# Substitutions in an antibody Fv against a plant SNARE

The binder covers a helical surface of Novel plant SNARE 13 isoform X4, from Pentapetalae. Lysines and arginines run along this surface, with acidic residues toward one end and a small hydrophobic patch toward the other. All structures and binding effects described here are plausible estimates from a structure prediction model, and none has been measured.

The target, possibly one domain of the full protein: MATSLQMSPQVEQILGEIRDNFRFLANGFQRLDKIKDSNRQSKQLEELKDKMVECKRLIKEFDREIKDEEGKNPPEVNKQLNDEKQSMIECAGSKARQGAAR

The starting Fv: VH: EVQLEQSGAELMKPGASVKISCKATGYSLLNHDMEWIKQRPGHSLEWIGEISLRLDYTYYNEKVKGKVTFTADASSNTAYMQLSSLTSEDSAVYYCARSDLPLDYWGQGTTLTVSS VL: DIELTQSPATLSVTPGDSVSLSCRASQSVRKRLHWYQQKSHESPRLLIKYASQLESGIPSRFSGSGSGTDFTLSINSVETEDFGVYFCQQRLGTPATFGGGTKLDIK

Modelled complex:
């Protein structure tokens, strides 16, 4: 996670939104296993899928923003931001597999 | 050399469905997102949406929600756009374009004509 | 949606003239504004990226300027091959909307 003072307000905002989405998804999948009614389970799963789409959109926006700022940052900061991007892509893939397994 | 080759012109009846293909050569769809653009004669370009194989992600303009479905086949390096429940409003030229932040490569366009 | 308003809608010029095309956004798009050229019966072609960066292979008579909400595409000494329609596109907001286009016609 990039927590440097060199992170722009735009990057910080997008990263915060992504983290909020991951928290929503983690909590949502945890609760999904406890829903017995098939109609309610399907509705909850659809909401989680919609949130996953939003999360991936934000990761794409994060990628665009860090590329826009690449020339303004020290190489170390750029590496941290790219590592964070890759971590988020992997996390989104993991959450998507949780949804598909259900 | 990057190229996007789209399937040929389609003449369809209202209510039908059509699937337009866009084959990429010179790069992998796994590395660059694909976007789809609609252009009716005498009108501007309309962004339909995007597909990202790297993120396993699709996004549709709200104006086309429920009408359009994007898919892709990584093994053939081909993207697809399906249009359902066709009306005359769907008559247009449709483009696929590679997203390297701006749209740097475009397909040649596929003309769709929907008439009774 | 972020609206892009292009003006004029049509611009009639003689080869050799210099022209400026306007694109105005309904809210700031920072520098995420791109210009495309579409000649008759062709697909669009990227000309300018990020408001002012000339795409590789595009003649230097094309240039772009602006940021935020007001953007300009300039063509110094129009050539016969430049006639066609020019579109701006913003890629800050989703959907990534286009302007209505400016048709550059021979006078």
């Amino acid at each position: 996670m990039a927590t440097s003072l060199q992170m722009s307000p735009q990057v910080e905002q997008i990263l915060g939104e992504i983290r909020d989405n991951f928290r929503f998804l983690a909590n949502g999948f945890q609760r999904l296993d406890k829903i017995k009614d098939s109609n309610r389970q399907s509705k909850q799963l659809e909401e989680l899928k919609d949130k996953m789409v939003e999360c991936k959109r934000l990761i794409k926006e994060f990628d665009r923003e860090i590329k826009d700022e690449e020339g303004k940052n020290p190489p170390e900061v750029n590496k941290q931001l790219n590592d964070e991007k890759q971590s988020m892509i992997e996390c989104a893939g993991s959450k998507a597999r949780q949804g598909a397994a259900r | 050399e990057v190229q996007l080759e789209q399937s040929g012109a389609e003449l369809m009846k209202p209510g039908a469905s059509v699937k337009i293909s866009c084959k990429a050569t010179g790069y992998s769809l796994l590395n660059h997102d694909m976007e789809w653009i609609k252009q009716r004669p005498g009108h501007s370009l309309e962004w339909i949406g995007e597909i990202s194989l790297r993120l396993d992600y699709t996004y549709y303009n709200e104006k086309v929600k429920g009408k359009v479905t994007f898919t892709a086949d990584a093994s053939s390096n081909t993207a697809y756009m399906q249009l359902s429940s066709l009306t005359s409003e769907d008559s247009a030229v449709y483009y696929c374009a590679r997203s390297d932040l701006p749209l740097d490569y475009w397909g040649q366009g596929t003309t769709l004509t929907v008439s009774s | 949606d972020i609206e892009l308003t292009q003006s004029p809608a049509t611009l009639s010029v003689t080869p050799g003239d210099s022209v400026s095309l306007s694109c105005r956004a309904s809210q700031s798009v920072r520098k995420r504004l791109h210009w495309y050229q579409q000649k008759s019966h062709e697909s669009p072609r990227l000309l300018i990226k990020y408001a002012s960066q000339l795409e590789s292979g595009i003649p230097s008579r094309f240039s772009g300027s602006g940021s935020g909400t007001d953007f300009t595409l300039s063509i110094n000494s129009v050539e016969t091959e430049d006639f066609g329609v020019y579109f701006c596109q913003q890629r800050l907001g989703t959907p990534a909307t286009f302007g209505g286009g400016t048709k550059l016609d021979i006078k």

HC and LC mark the binder's heavy and light chains, each numbered sequentially. At the start, HC D33 and HC E50 form salt bridges with target K60, while HC L55 and HC Y57 pack against the helical face. LC R30 and LC R32 meet the acidic end. Each round is compared with the parent sequence, meaning the best design so far.

## HC E50Y + HC R54M + LC R32K

What happens when these charged residues change together? Predicted binding is greatly reduced. In the parent, HC E50 pairs with target K60, HC R54 with target D63, and LC R32 with target E61, E65 and D68. Tyrosine and methionine cannot form salt bridges, and lysine offers fewer hydrogen bonds than arginine. The variant has no reliable pose, so the cause remains uncertain.

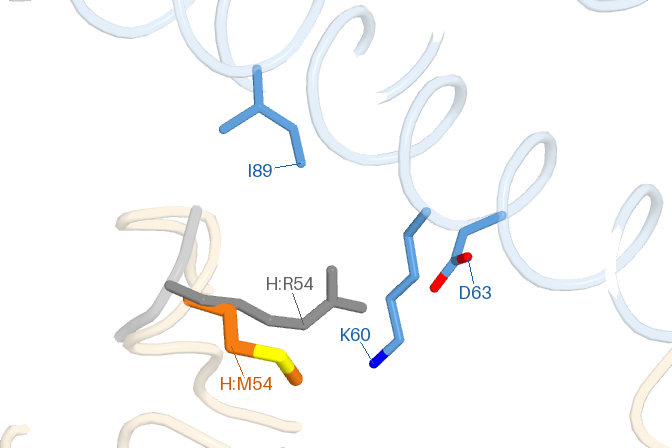
HC R54M, overlaid on the parent's pose near target K60, D63 and I89, with the old side chain gray, the new one orange and target residues blue. Each close-up shows one of several predicted models, with close polar atoms joined by dashes; the text counts only contacts that most of the models share.

## HC D33I

How does isoleucine fare in place of this CDR-H1 aspartate? It is predicted to impair binding severely. The model cannot place the variant with confidence, but this lone substitution removes the carboxylate that pairs with target K60, suggesting that this salt bridge is an anchor.

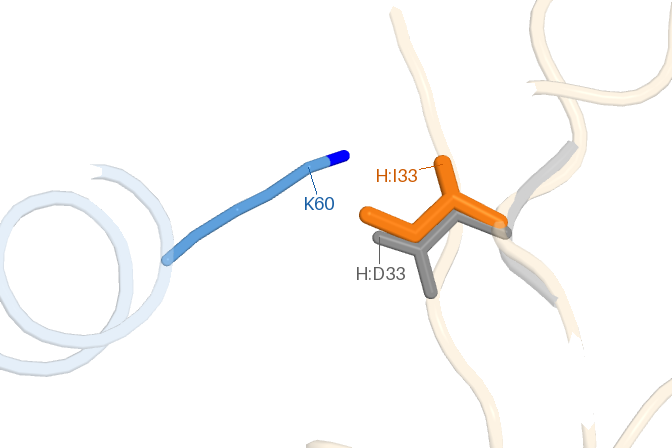
HC D33I, overlaid on the parent's pose beside target K60.

## HC S52D

What does an added acid do in CDR-H2? Predicted binding is improved, and this becomes the parent sequence. The serine has no stable contact, whereas the aspartate forms a salt bridge with target K60. The pose shifts: HC Y57 now packs against that lysine and LC R30 pairs with target D68, while the bridges from HC E50 to target K60 and HC R54 to target D63 disappear. The new charge pair probably drives the gain.

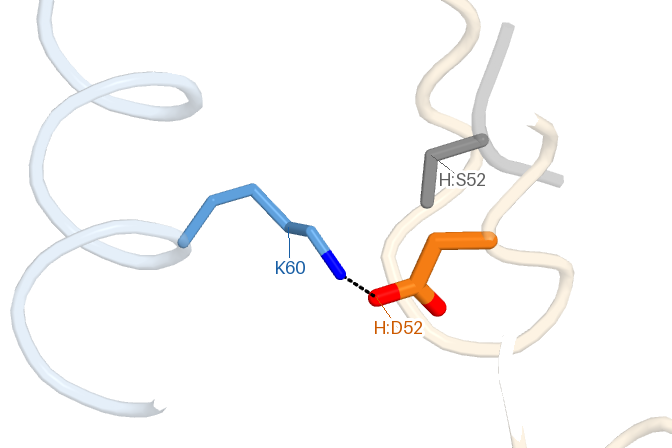
HC S52D beside target K60.

## HC L53V + HC R54Q + HC L101S

What follows from shortening these side chains? The variant is more likely to bind, by the model, and all three substitutions carry forward. HC 54 trades a hydrogen bond to target Q86 for packing against target I89. In CDR-H3, serine gives up the leucine's packing on target R64 and K67, while HC 53 has no lasting contact in either form. These contacts do not clearly explain the gain.

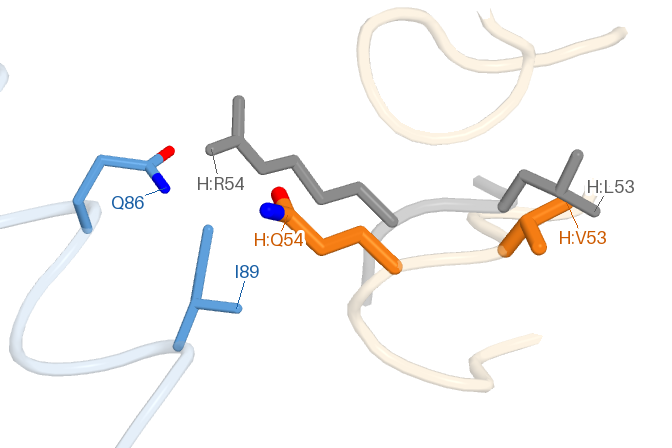
HC R54Q and HC L53V, with target Q86 and I89.

## HC Y57N + HC S101G + LC R32E

What if a charge reversal accompanies smaller heavy-chain residues? Predicted binding falls sharply, with no dependable pose. The parent's HC Y57 lies against target K56, R57 and K60, a surface that asparagine is too small to cover. LC R32 pairs with target E65 and D68, which would probably repel glutamate. HC S101 has no steady contact to lose.

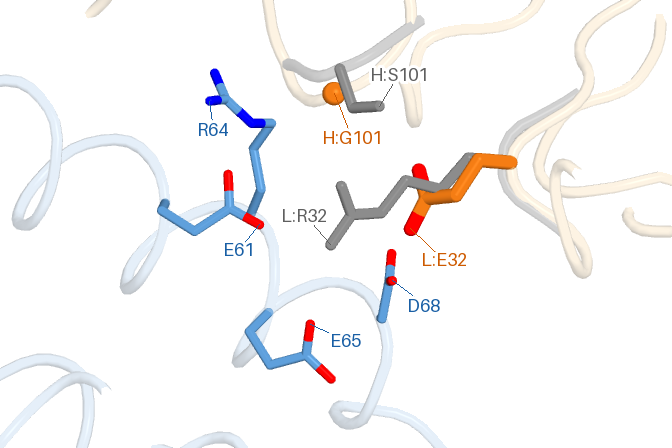
LC R32E and HC S101G, overlaid on the parent's pose near target E61, R64, E65 and D68.

## HC Q54K + HC L103F + LC T94D

What do new charges and an aromatic ring bring? They are predicted to improve binding, and all join the parent sequence. HC K54 keeps the packing on target I89 and adds a hydrogen bond to target Q86, as suits a long chain with a polar tip. LC D94 forms a salt bridge with target R64, where threonine has no stable partner. HC 103 makes no regular contact before or after. Either new interaction could account for the gain.

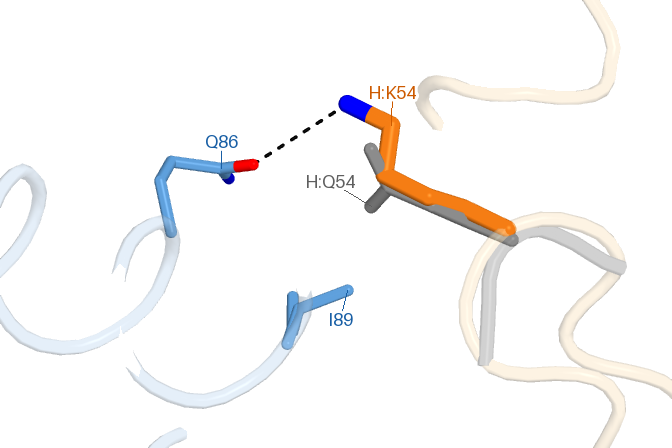
HC Q54K with target Q86 and I89.

## HC D33Q + HC K54L + LC R91W

How do neutral residues serve at these charged positions? The variant is far less likely to bind, by the model, and its pose is unresolved. Glutamine cannot reproduce the HC D33 salt bridge to target K60, and leucine cannot hydrogen-bond to target Q86. Tryptophan removes the like charge of LC R91 near target R64 but adds bulk. Losing HC D33 is a plausible cause, given the result with isoleucine.

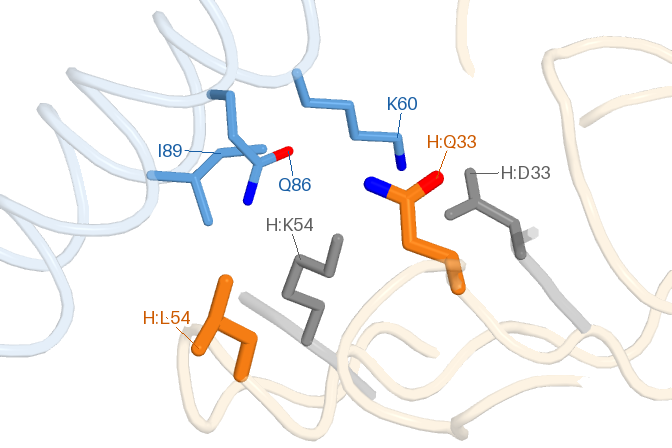
HC K54L and HC D33Q, with target K60, Q86 and I89.

## HC E50Q + LC R32D + LC Y50E

What comes of moving acidity toward the light chain? Predicted binding is much reduced, and no convincing pose emerges. HC E50, which now pairs with target R64, loses its charge. LC R32D would put an acid against target E65 and D68, and LC Y50E adds another where tyrosine only grazes target K67 and D68. Repulsion at the acidic end is a likely contributor.

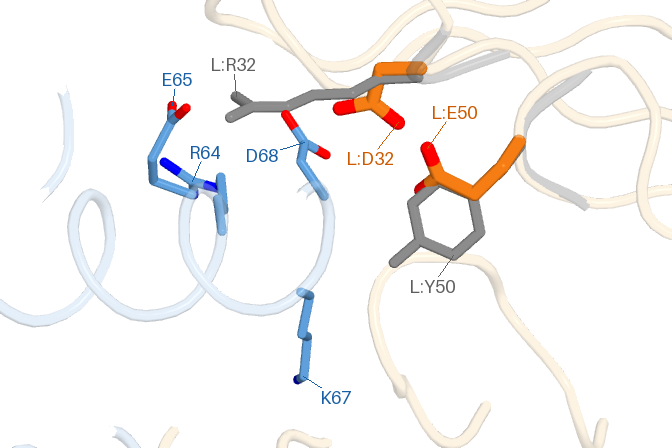
LC R32D and LC Y50E, overlaid on the parent's pose near target R64, E65, K67 and D68.

## HC T58P + HC S99D + LC D94E

What do a proline, an extra acid and a longer acid do together? They are predicted to impair binding heavily. HC D99 gains a salt bridge to target K60, but the pose shifts and HC D52 loses its own. HC E50 switches from target R64 to K60, and LC E94 fails to keep the aspartate's bridge to target R64. HC 58 has no steady contact either way, though proline may constrain the loop. The new pairings seem not to make up for the old.

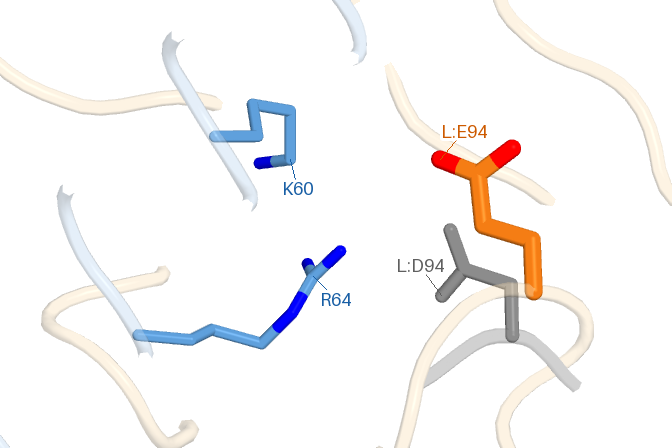
LC D94E with target K60 and R64.

## HC Y57R

Can arginine stand in for this tyrosine? Predicted binding drops steeply. The parent's ring packs against target K56 and K60, whose long hydrocarbon stems suit an aromatic partner. The variant cannot be placed reliably, but arginine presumably sacrifices that packing and brings positive charge to a basic patch.

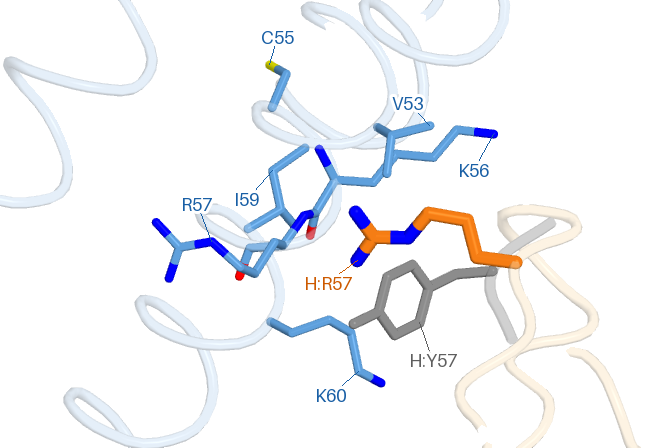
HC Y57R, overlaid on the parent's pose near target V53, K56, R57 and K60.

## HC D33G + HC Y57I + HC S101F

What if aromatic bulk moves to CDR-H3 while CDR-H1 loses an acid? Predicted binding is reduced. HC F101 packs against target K60, D63, R64 and K67, which the serine does not steadily touch. However, HC G33 loses the bridge to target K60, and HC I57 packs only on target K56. HC E50 moves over to target K60, and together with the new packing this may cushion the loss.

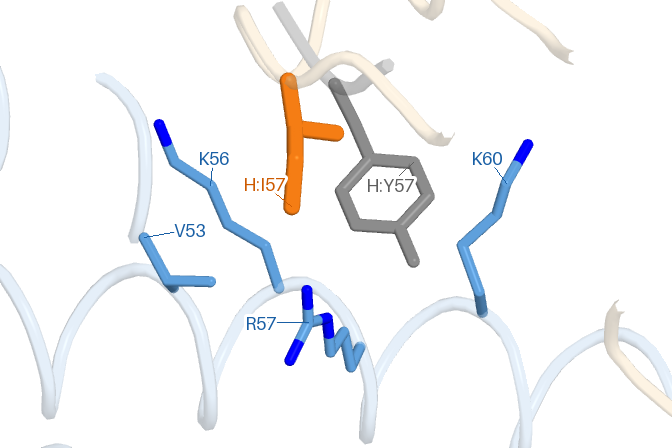
HC Y57I with target V53, K56, R57 and K60.

## HC D52S

What does restoring serine do in the current parent? The variant is less likely to bind, by the model. The salt bridge from HC 52 to target K60 vanishes. HC E50 pairs with that lysine instead, but positively charged LC R91 also ends up near it. The reversal supports a contribution from the aspartate itself.

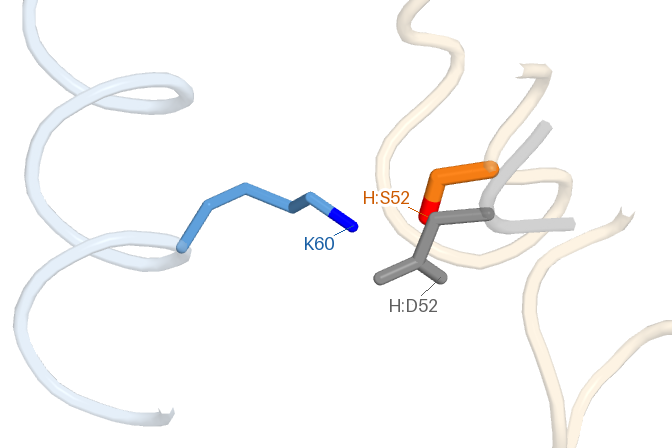
HC D52S beside target K60.

## HC E50T + HC L55A + HC Y57Q

How does CDR-H2 fare with smaller side chains? Predicted binding is far weaker. HC L55 packs against target K56, I59, K60 and I89, whereas alanine holds no steady contact. HC Q57 only brushes target K56, and HC T50 replaces a salt bridge to target R64 with a glancing touch. The pose shifts, bringing HC D33 and HC D52 near acidic target D63. Lost packing and repulsion probably both contribute.

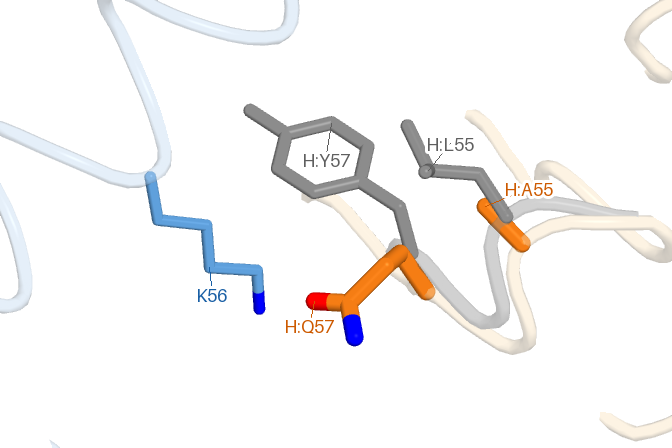
HC L55A and HC Y57Q near target K56, with the parent overlaid on the new pose.

## HC E50R + HC S101G

What happens when a charge reversal is paired with a glycine? Predicted binding is improved, and both substitutions enter the parent sequence. HC R50 gives up the salt bridge to target R64 and sits near the like charges of target K60 and R64. HC G101 lightly touches target K67, where serine has no stable contact. The contacts do not explain the gain, but they suggest that an acid at HC 50 is dispensable.

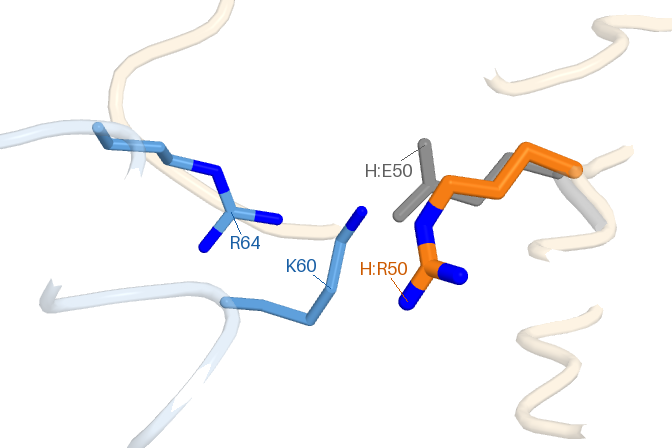
HC E50R with target K60 and R64.

## HC D56S

Does the side chain matter where the contact is a backbone hydrogen bond? The substitution is predicted to impair binding greatly. Serine retains the backbone hydrogen bond to target K56, yet HC K54 loses its bond to target Q86 and LC D94 its bridge to target R64. LC R32 also ends up close to that arginine. The aspartate may help shape the loop or offset the target's positive charge.

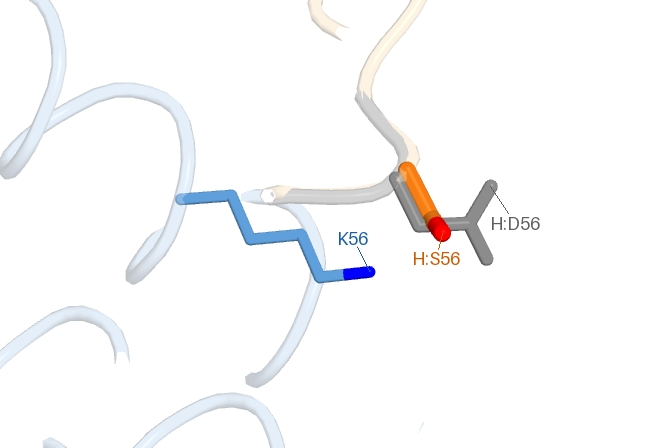
HC D56S beside target K56.

## The resulting design

The best design is the one formed by HC E50R + HC S101G. It has a confidently modelled interface and is predicted to bind far better than the starting Fv.

Its sequence: VH: EVQLEQSGAELMKPGASVKISCKATGYSLLNHDMEWIKQRPGHSLEWIGRIDVKLDYTYYNEKVKGKVTFTADASSNTAYMQLSSLTSEDSAVYYCARSDGPFDYWGQGTTLTVSS VL: DIELTQSPATLSVTPGDSVSLSCRASQSVRKRLHWYQQKSHESPRLLIKYASQLESGIPSRFSGSGSGTDFTLSINSVETEDFGVYFCQQRLGDPATFGGGTKLDIK

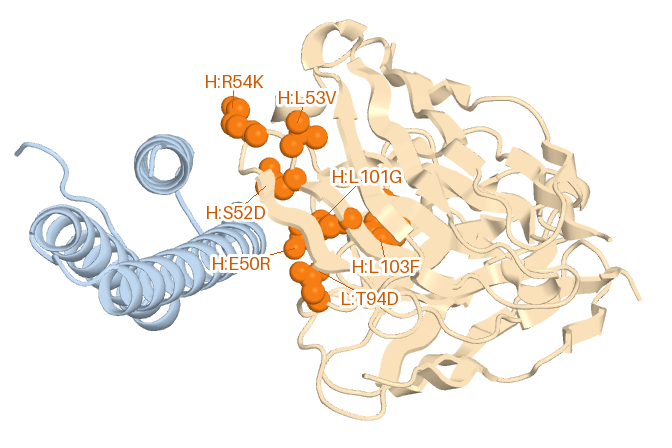
The final complex, with the target pale blue, the binder pale orange and side chains that differ from the start as orange spheres.

## What this target wants

The predictions favor aspartates at HC 33 and HC 52 around target K60, each supported by a single-substitution comparison. They also favor aspartate at HC 56 and tyrosine at HC 57, lying along target K56, R57 and K60.

With less direct support, they favor leucine at HC 55 against target I59 and I89, and lysine at HC 54 reaching target Q86. Aspartates at LC 94 and HC 100 meet target R64 and K67, while arginines at LC 30 and LC 32 complement target E65 and D68.

The modelled results argue against acids at LC 32, arginine at HC 57, and trimming the CDR-H2 residues that pack on the helix. Charge matching is only a guide, since the best predicted design holds HC R50 and LC R91 beside basic target residues.